# Fitting a helical minibinder to a DUF4183 domain

How does a small helical protein cover a surface that is greasy, aromatic and charged all at once? That is the problem posed by this site on a DUF4183 domain-containing protein from a Euryarchaeota archaeon. Its strands and loops mix leucines and aromatic rings, which favor burial, with charged groups, which need water or a polar partner.

Target: MAIGGVERLTLMTPTCAHSVGSDVSITVPGPGMIVAYAKVWVALDHTAGSTDQIVITVNATTICTRDLWAGDALASFSLPTDYYYYNVPVVRPFAIAAAGTYTYGVNGVMLQGASPGDGIHKSVLLLVFYPG

Starting binder: SNRHYSPKDLKGVAKALQHHYDHAKDDMSKKKQKDFKKLFKELEKVIKKGEKTGKVDQKKANELIEKMMDGFA

In silico complex, binder last:
């Protein structure tokens, strides 16, 4: 298995962005499944009256599709103006057809309520290979 | 990333950088802490000048923000 982490601010916008330094690589001997386990610490720069929502993904490229495998966090419009921190879990399987080295990283995007101070502050990514 | 910043945008980014530094500083070397503080003061000058003139030095702002983000971990 392979594990990595990064403590580097990546500012979030409505455009999908890759968390620089989040990438982890695993070399596998044949077909099977790689399961990614991530915990991503985010901050939402919240203004009362706005709903702020961030989507967090793990992918091989910079893709922020909000699907079953994505994580998210939300600060409700009714919360006071402040910074709100969340730990966002992501668990995602990847089917693997052949031996090789596979690299995955953390991405994020603001779905709504984007503010200049929204960001990913740190992440941990664990990759586990299951033969078969 | 080369982003266009207003002075208000830069204040928001500066707040995010300060918040990140506050929780990361105990894991940073003394040199990296000193470098962050120097760059943060430069960013504050860019913000103040942008507020006075109505025009933000976009190249300097982007360079400072990238350097400060790169200086973590």
């Amino acid at each position: 298995m392979a594990i990595g982490g990064v403590e580097r601010l990546t500012l979030m916008t409505p455009t999908c962005a890759h968390s620089v330094g989040s990438d982890v690589s695993i070399t596998v001997p044949g077909p099977g499944m790689i399961v990614a386990y991530a915990k991503v610490w985010v901050a939402l720069d919240h203004t009362a009256g706005s709903t702020d929502q961030i989507v967090i993904t793990v992918n091989a490229t910079t893709i922020c599709t909000r699907d079953l495998w994505a994580g998210d966090a939300l600060a409700s419009f009714s919360l006071p103006t402040d910074y709100y921190y969340y730990n966002v879990p992501v668990v995602r399987p990847f089917a693997i057809a052949a031996a090789g080295t596979y690299t995955y990283g953390v991405n994020g995007v603001m779905l709504q309520g984007a503010s200049p101070g929204d960001g990913i502050h740190k992440s941990v990514l664990l990759l586990v290979f299951y033969p078969g | 990333s080369n982003r266009h910043y207003s002075p208000k945008d830069l204040k928001g980014v500066a707040k995010a950088l300060q918040h990140h530094y506050d929780h990361a500083k105990d894991d940073m070397s003394k040199k990296k802490q000193k470098d962050f503080k120097k760059l943060f003061k430069e960013l504050e000058k860019v913000i103040k000048k942008g507020e006075k003139t109505g025009k933000v030095d976009q190249k300097k702002a982007n360079e400072l923000i990238e350097k400060m983000m790169d200086g973590f971990a």

Every structure here, and every gain, loss or tie, is computed rather than measured.

At the outset, binder helix 1 offers His19 to target Tyr83 and Tyr85, and His20 to target Leu9 and His121. On helix 3, Met69 and Phe72 meet target Leu9, while Glu66 and Asp70 pair with target Arg8. Each step mutates the parent, the best binder so far.

## Step 1

How would p.Ala16Leu with p.His19Arg change predicted engagement with the target?

Result: It weakens engagement. In the parent, Ala16 grazes target Tyr83 and Gly117, while His19 rests against target Tyr83 and hydrogen-bonds to Tyr85. The variant cannot be placed reliably, and either mutation could be responsible.

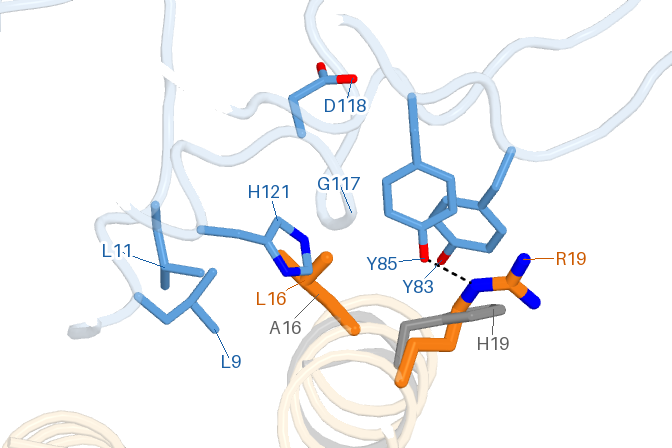
Mutations p.Ala16Leu and p.His19Arg with target Tyr83, Tyr85 and Gly117; old side chains are gray, new ones orange and target residues blue. Each close-up shows one of several predicted models, with close polar atoms joined by dashes; some don't hold up in repeat predictions, and the text doesn't count them.

## Step 2

How is the computed favorability of binding affected by p.Leu17Lys?

Result: It goes down. Leu17, on helix 1, only brushes target Leu9, yet the lysine variant has no dependable binding mode. A charge may be unwelcome in this greasy neighborhood.

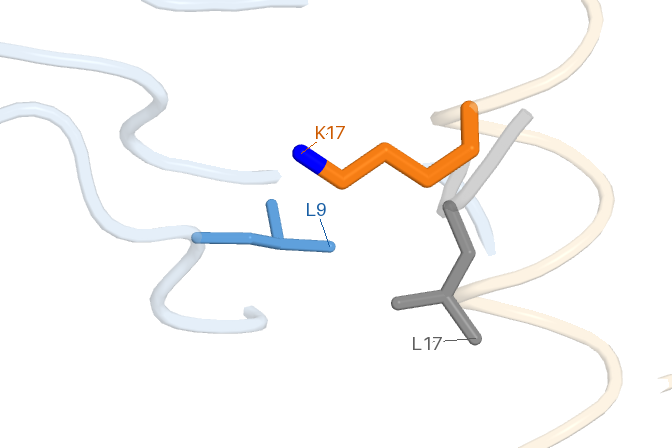
Mutation p.Leu17Lys with target Leu9.

## Step 3

Which way does predicted binding move with p.Leu17Pro and p.Phe72Lys?

Result: Downward. Both original side chains lie by target Leu9, and without them the docking is uncertain. Proline may disrupt helix 1, and lysine replaces a nonpolar ring with a charge; we cannot separate the effects.

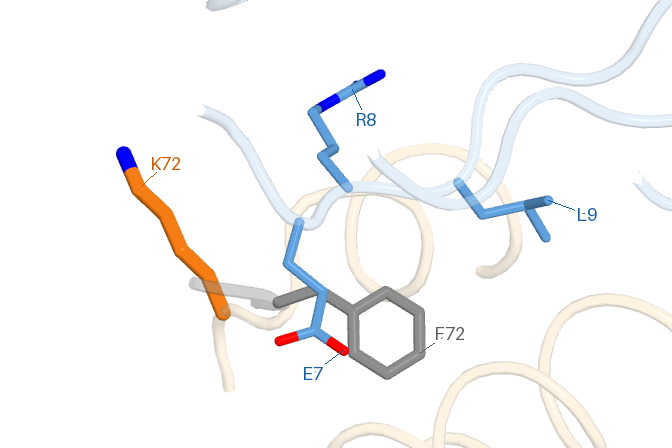
Mutation p.Phe72Lys, overlaid on the parent's pose, with target Glu7, Arg8 and Leu9.

## Step 4

Is the p.Ala16Leu variant predicted to bind less well than the parent?

Result: Yes, less well. Even with His19 intact, leucine at 16 leaves no trustworthy arrangement. The space by target Tyr83 and Gly117 probably admits only a small side chain.

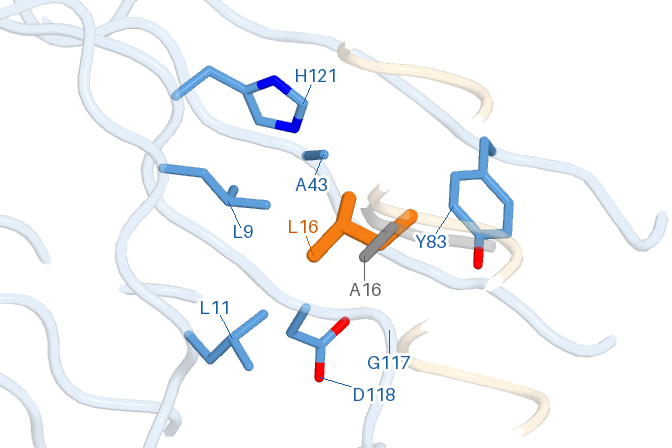
Mutation p.Ala16Leu with target Tyr83 and Gly117.

## Step 5

What would p.His19Ala with p.His20Leu do to modelled engagement?

Result: It weakens engagement greatly. The histidines combine ring contacts with hydrogen bonds to target Tyr85 and His121. Neither replacement side chain can hydrogen-bond, which may explain why no convincing complex emerges.

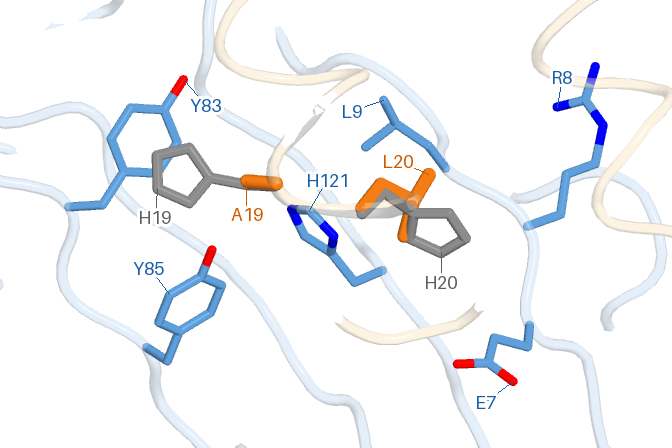
Mutations p.His19Ala and p.His20Leu, overlaid on the parent's pose, with target Leu9, Tyr83, Tyr85 and His121.

## Step 6

How does the predicted favorability of binding respond to p.His23Arg with p.Glu66Phe?

Result: It is essentially unaffected, so the parent stays. Binder residue 23 trades a glancing contact with target Trp41 for a firmer one with Tyr85, while residue 66 loses its salt bridge to target Arg8. The changes may cancel, or both may matter little.

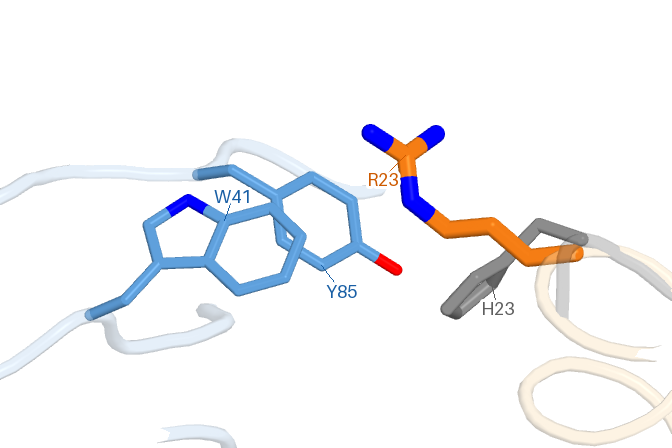
Mutation p.His23Arg with target Trp41 and Tyr85, the parent overlaid on the new pose.

## Step 7

In which direction do p.His20Asp and p.Asp70Trp shift expected binding?

Result: Downward, with no reliable placement. Aspartate lacks the ring that His20 sets against target Leu9 and His121, and tryptophan cannot reproduce Asp70's salt bridge to target Arg8. Either loss could matter.

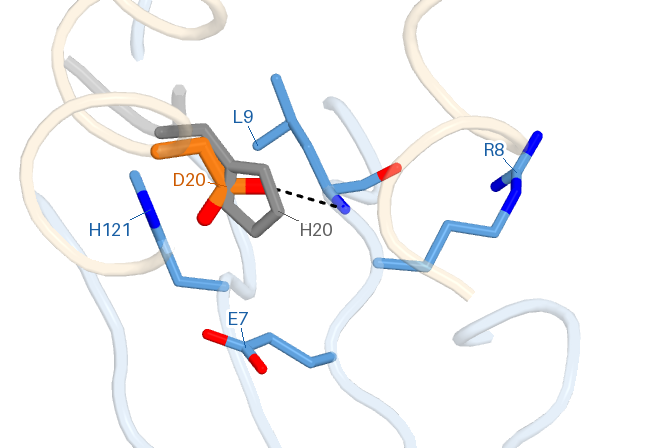
Mutation p.His20Asp with target Glu7, Arg8, Leu9 and His121.

## Step 8

Is the p.Ala73Asn variant expected to bind less well than the parent?

Result: No, it binds better and becomes the parent. The terminal residue gives up a backbone hydrogen bond to target Glu7 and merely skims Arg8, so the benefit seems to lie elsewhere. Binder Lys15 gains a salt bridge to target Asp45, and His20 a hydrogen bond to the target's Glu7 backbone. Meanwhile His19, Glu66 and Met69 release target Tyr85, Arg8 and Leu9, respectively.

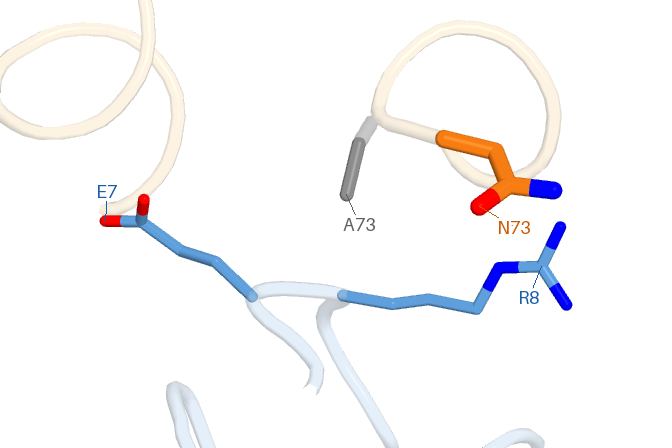
Mutation p.Ala73Asn with target Glu7 and Arg8.

## Step 9

How would p.Arg3Glu with p.His23Phe alter predicted engagement?

Result: It weakens engagement. Binder loop residue 3 loses its hydrogen bond to target Thr13. Phe23 still lies against target Trp41 and Tyr85, but cannot make histidine's hydrogen bonds to Glu7 and His121. Binder His19 regains its bond to target Tyr85, apparently without compensating.

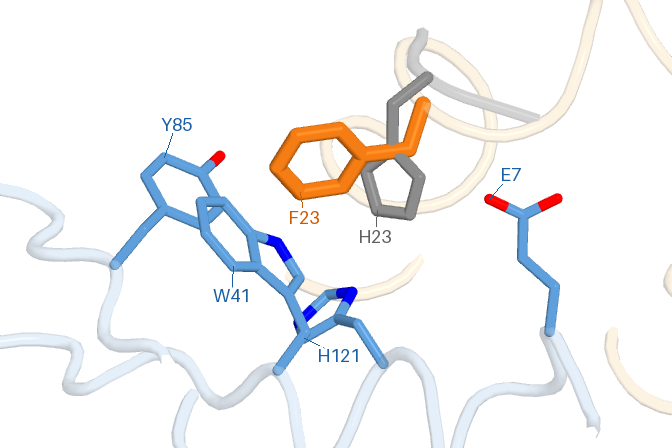
Mutation p.His23Phe with target Glu7, Trp41, Tyr85 and His121.

## Step 10

What happens to the computed favorability of binding with p.Asp70Trp?

Result: It goes down sharply, and the binder's position becomes uncertain. In this parent Asp70 has only slight contact with target Arg8, so tryptophan's bulk is a likelier cause than a broken salt bridge.

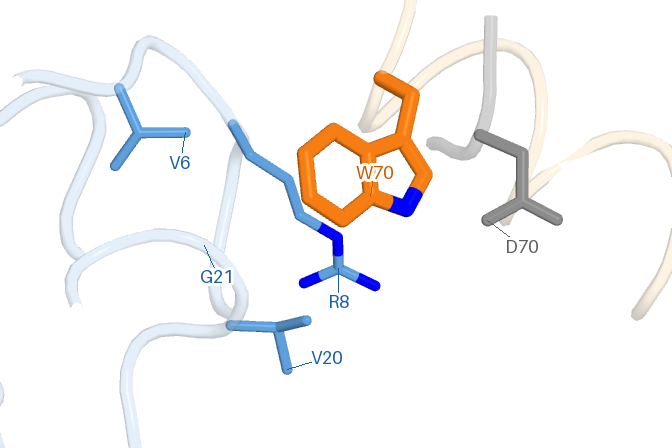
Mutation p.Asp70Trp with target Val6 and Arg8.

## Step 11

Which way do p.Ala16Lys and p.Phe72Tyr move predicted binding?

Result: Steeply downward, with no credible docking. Ala16 sits snugly against target Gly117, and Phe72 against target Leu9. Crowding by lysine would fit step 4, although tyrosine's added hydroxyl may also contribute.

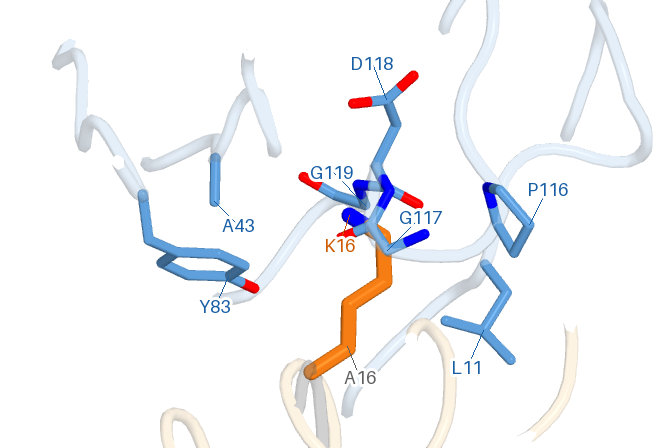
Mutation p.Ala16Lys, overlaid on the parent's pose, with target Tyr83, Pro116 and Gly117.

## Step 12

Is the variant with p.Phe40Lys and p.Met69Leu predicted to bind less well than the parent?

Result: No, it binds better, and both mutations are kept. Binder residue 40, on helix 2, makes no persistent target contact before or after. Residue 69 shifts from target Leu11 to Leu9. Branched leucine may fit that patch well, but an indirect effect of Lys40 remains possible.

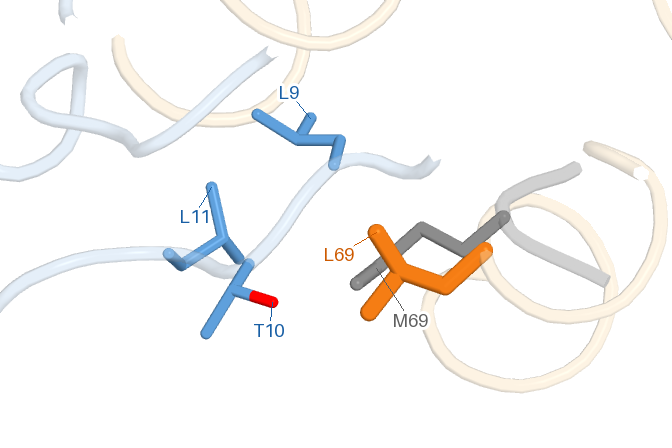
Mutation p.Met69Leu with target Leu9, Thr10 and Leu11.

## Step 13

How would p.Lys15Leu with p.His23Arg change modelled engagement?

Result: It weakens engagement greatly. Leu15 forfeits the salt bridge to target Asp45 and most of the contact with Tyr83. Arg23 preserves histidine's contact with target Trp41 and hydrogen bond to Tyr85, so suspicion falls on position 15, though it is not tested alone here.

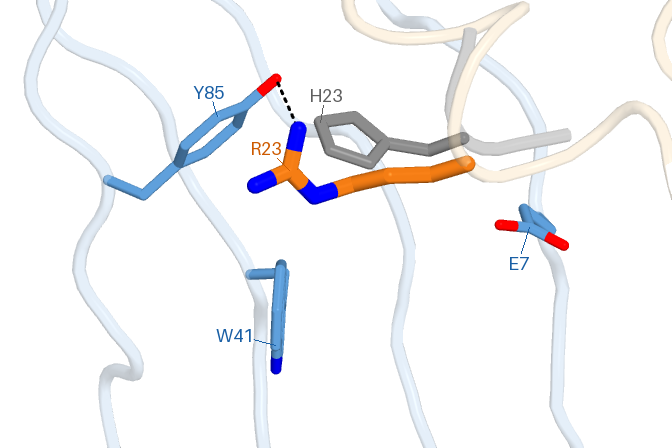
Mutation p.His23Arg with target Glu7, Trp41 and Tyr85.

## Step 14

How is the predicted favorability of binding affected by p.Arg3Lys with p.Asp27Thr?

Result: It hardly changes, and the parent stays. Either basic residue at 3 just grazes target Thr13. Thr27 removes a negative charge near target Glu7, and binder Val13 gains contact with target Pro116, but neither brings an evident advantage.

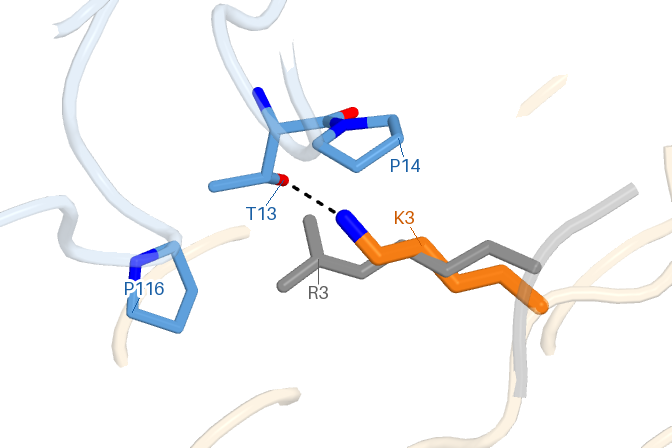
Mutation p.Arg3Lys with target Thr13, Pro14 and Pro116.

## Step 15

In which direction does expected binding move with p.Ala24Phe and p.Phe72Ser?

Result: Upward, and both mutations carry forward. On helix 1, Ala24 reaches only target Glu7, whereas Phe24 also spreads across Trp41, His121 and Lys122. Ser72 exchanges ring contact with target Arg8 and Leu9 for a hydrogen bond to the Leu9 backbone. Binder Leu69 also gains target Leu11, and Asn73 settles against target Arg8. Either mutation, or both, may drive the gain.

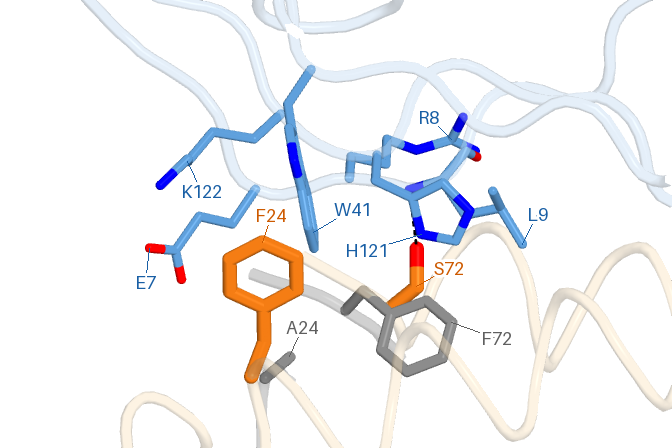
Mutations p.Ala24Phe and p.Phe72Ser with target Glu7, Arg8, Leu9, Trp41, His121 and Lys122.

## Step 16

Is the p.Ser72Leu variant predicted to bind less well than the parent?

Result: Yes, far less well. Leucine loses the hydrogen bond to the target's Leu9 backbone and only skirts Glu7 and Leu9. It apparently supplies neither serine's polar anchor nor the earlier phenylalanine's broad contact.

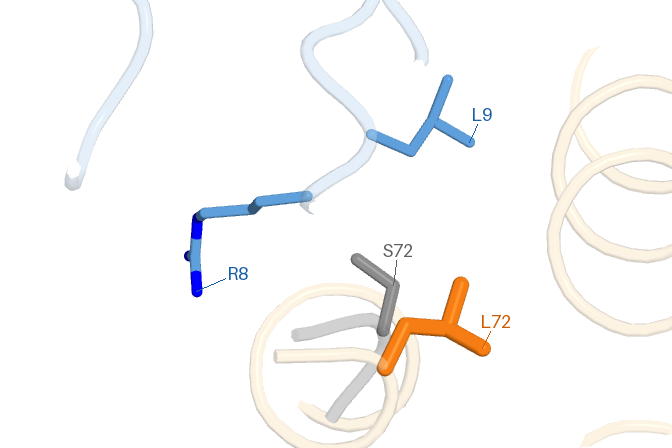
Mutation p.Ser72Leu with target Arg8 and Leu9.

## Step 17

What would p.Lys15Arg do to computed engagement?

Result: It leaves engagement about the same, so lysine stays. Arginine retains the salt bridge to target Asp45 but not the close contact with Tyr83. Alongside step 13, this suggests that positive charge is what matters here.

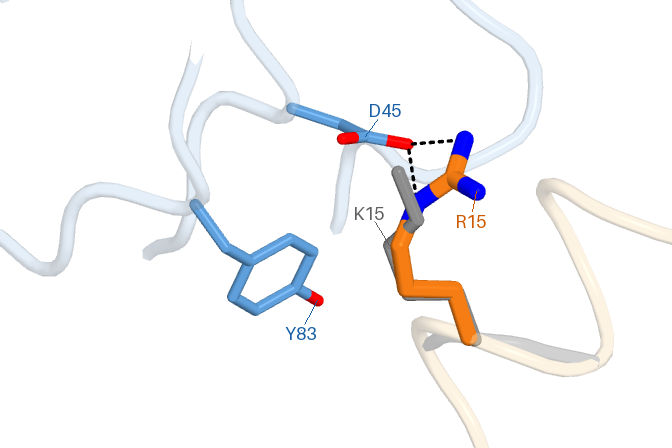
Mutation p.Lys15Arg with target Asp45 and Tyr83.

## What this target wants

The best design comes from step 15 and carries p.Ala24Phe, p.Phe40Lys, p.Met69Leu, p.Phe72Ser and p.Ala73Asn. It is predicted to bind far better than the start, with a confidently modelled interface.

Final binder: SNRHYSPKDLKGVAKALQHHYDHFKDDMSKKKQKDFKKLKKELEKVIKKGEKTGKVDQKKANELIEKMLDGSN

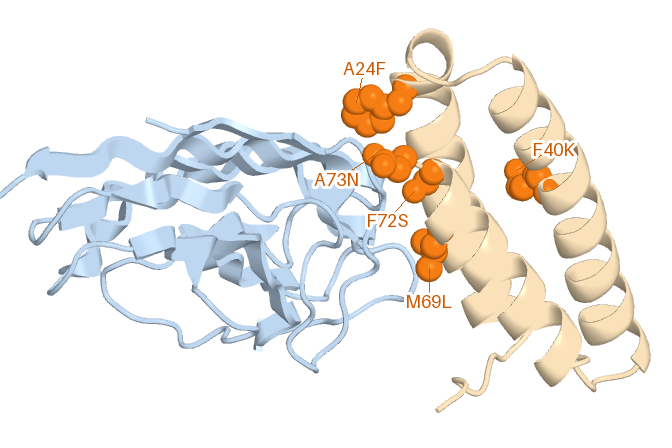
The final complex, with the target pale blue, the binder pale orange and side chains that differ from the start as orange spheres.

On binder helix 1, the predictions favor a positive charge at 15 facing target Asp45, a small residue at 16 against target Gly117, and leucine at 17 beside target Leu9. They favor keeping His19 and His20, whose rings both fit against the surface and hydrogen-bond to target Tyr85 and His121. Phenylalanine at 24 covers target Trp41 and its neighbors, although it is tested only together with Ser72.

At the binder's C-terminal end, the favored combination is Leu69 on target Leu9 and Leu11, Asp70 and Asn73 at target Arg8, and Ser72 bonded to the target's Leu9 backbone.

The predictions argue against bulk at 16, lysine at 17, tryptophan at 70 and leucine in place of Ser72. Less certainly, because those mutations come in pairs, they discourage removing the charge at 15 or the hydrogen-bonding side chains at 19, 20 and 23.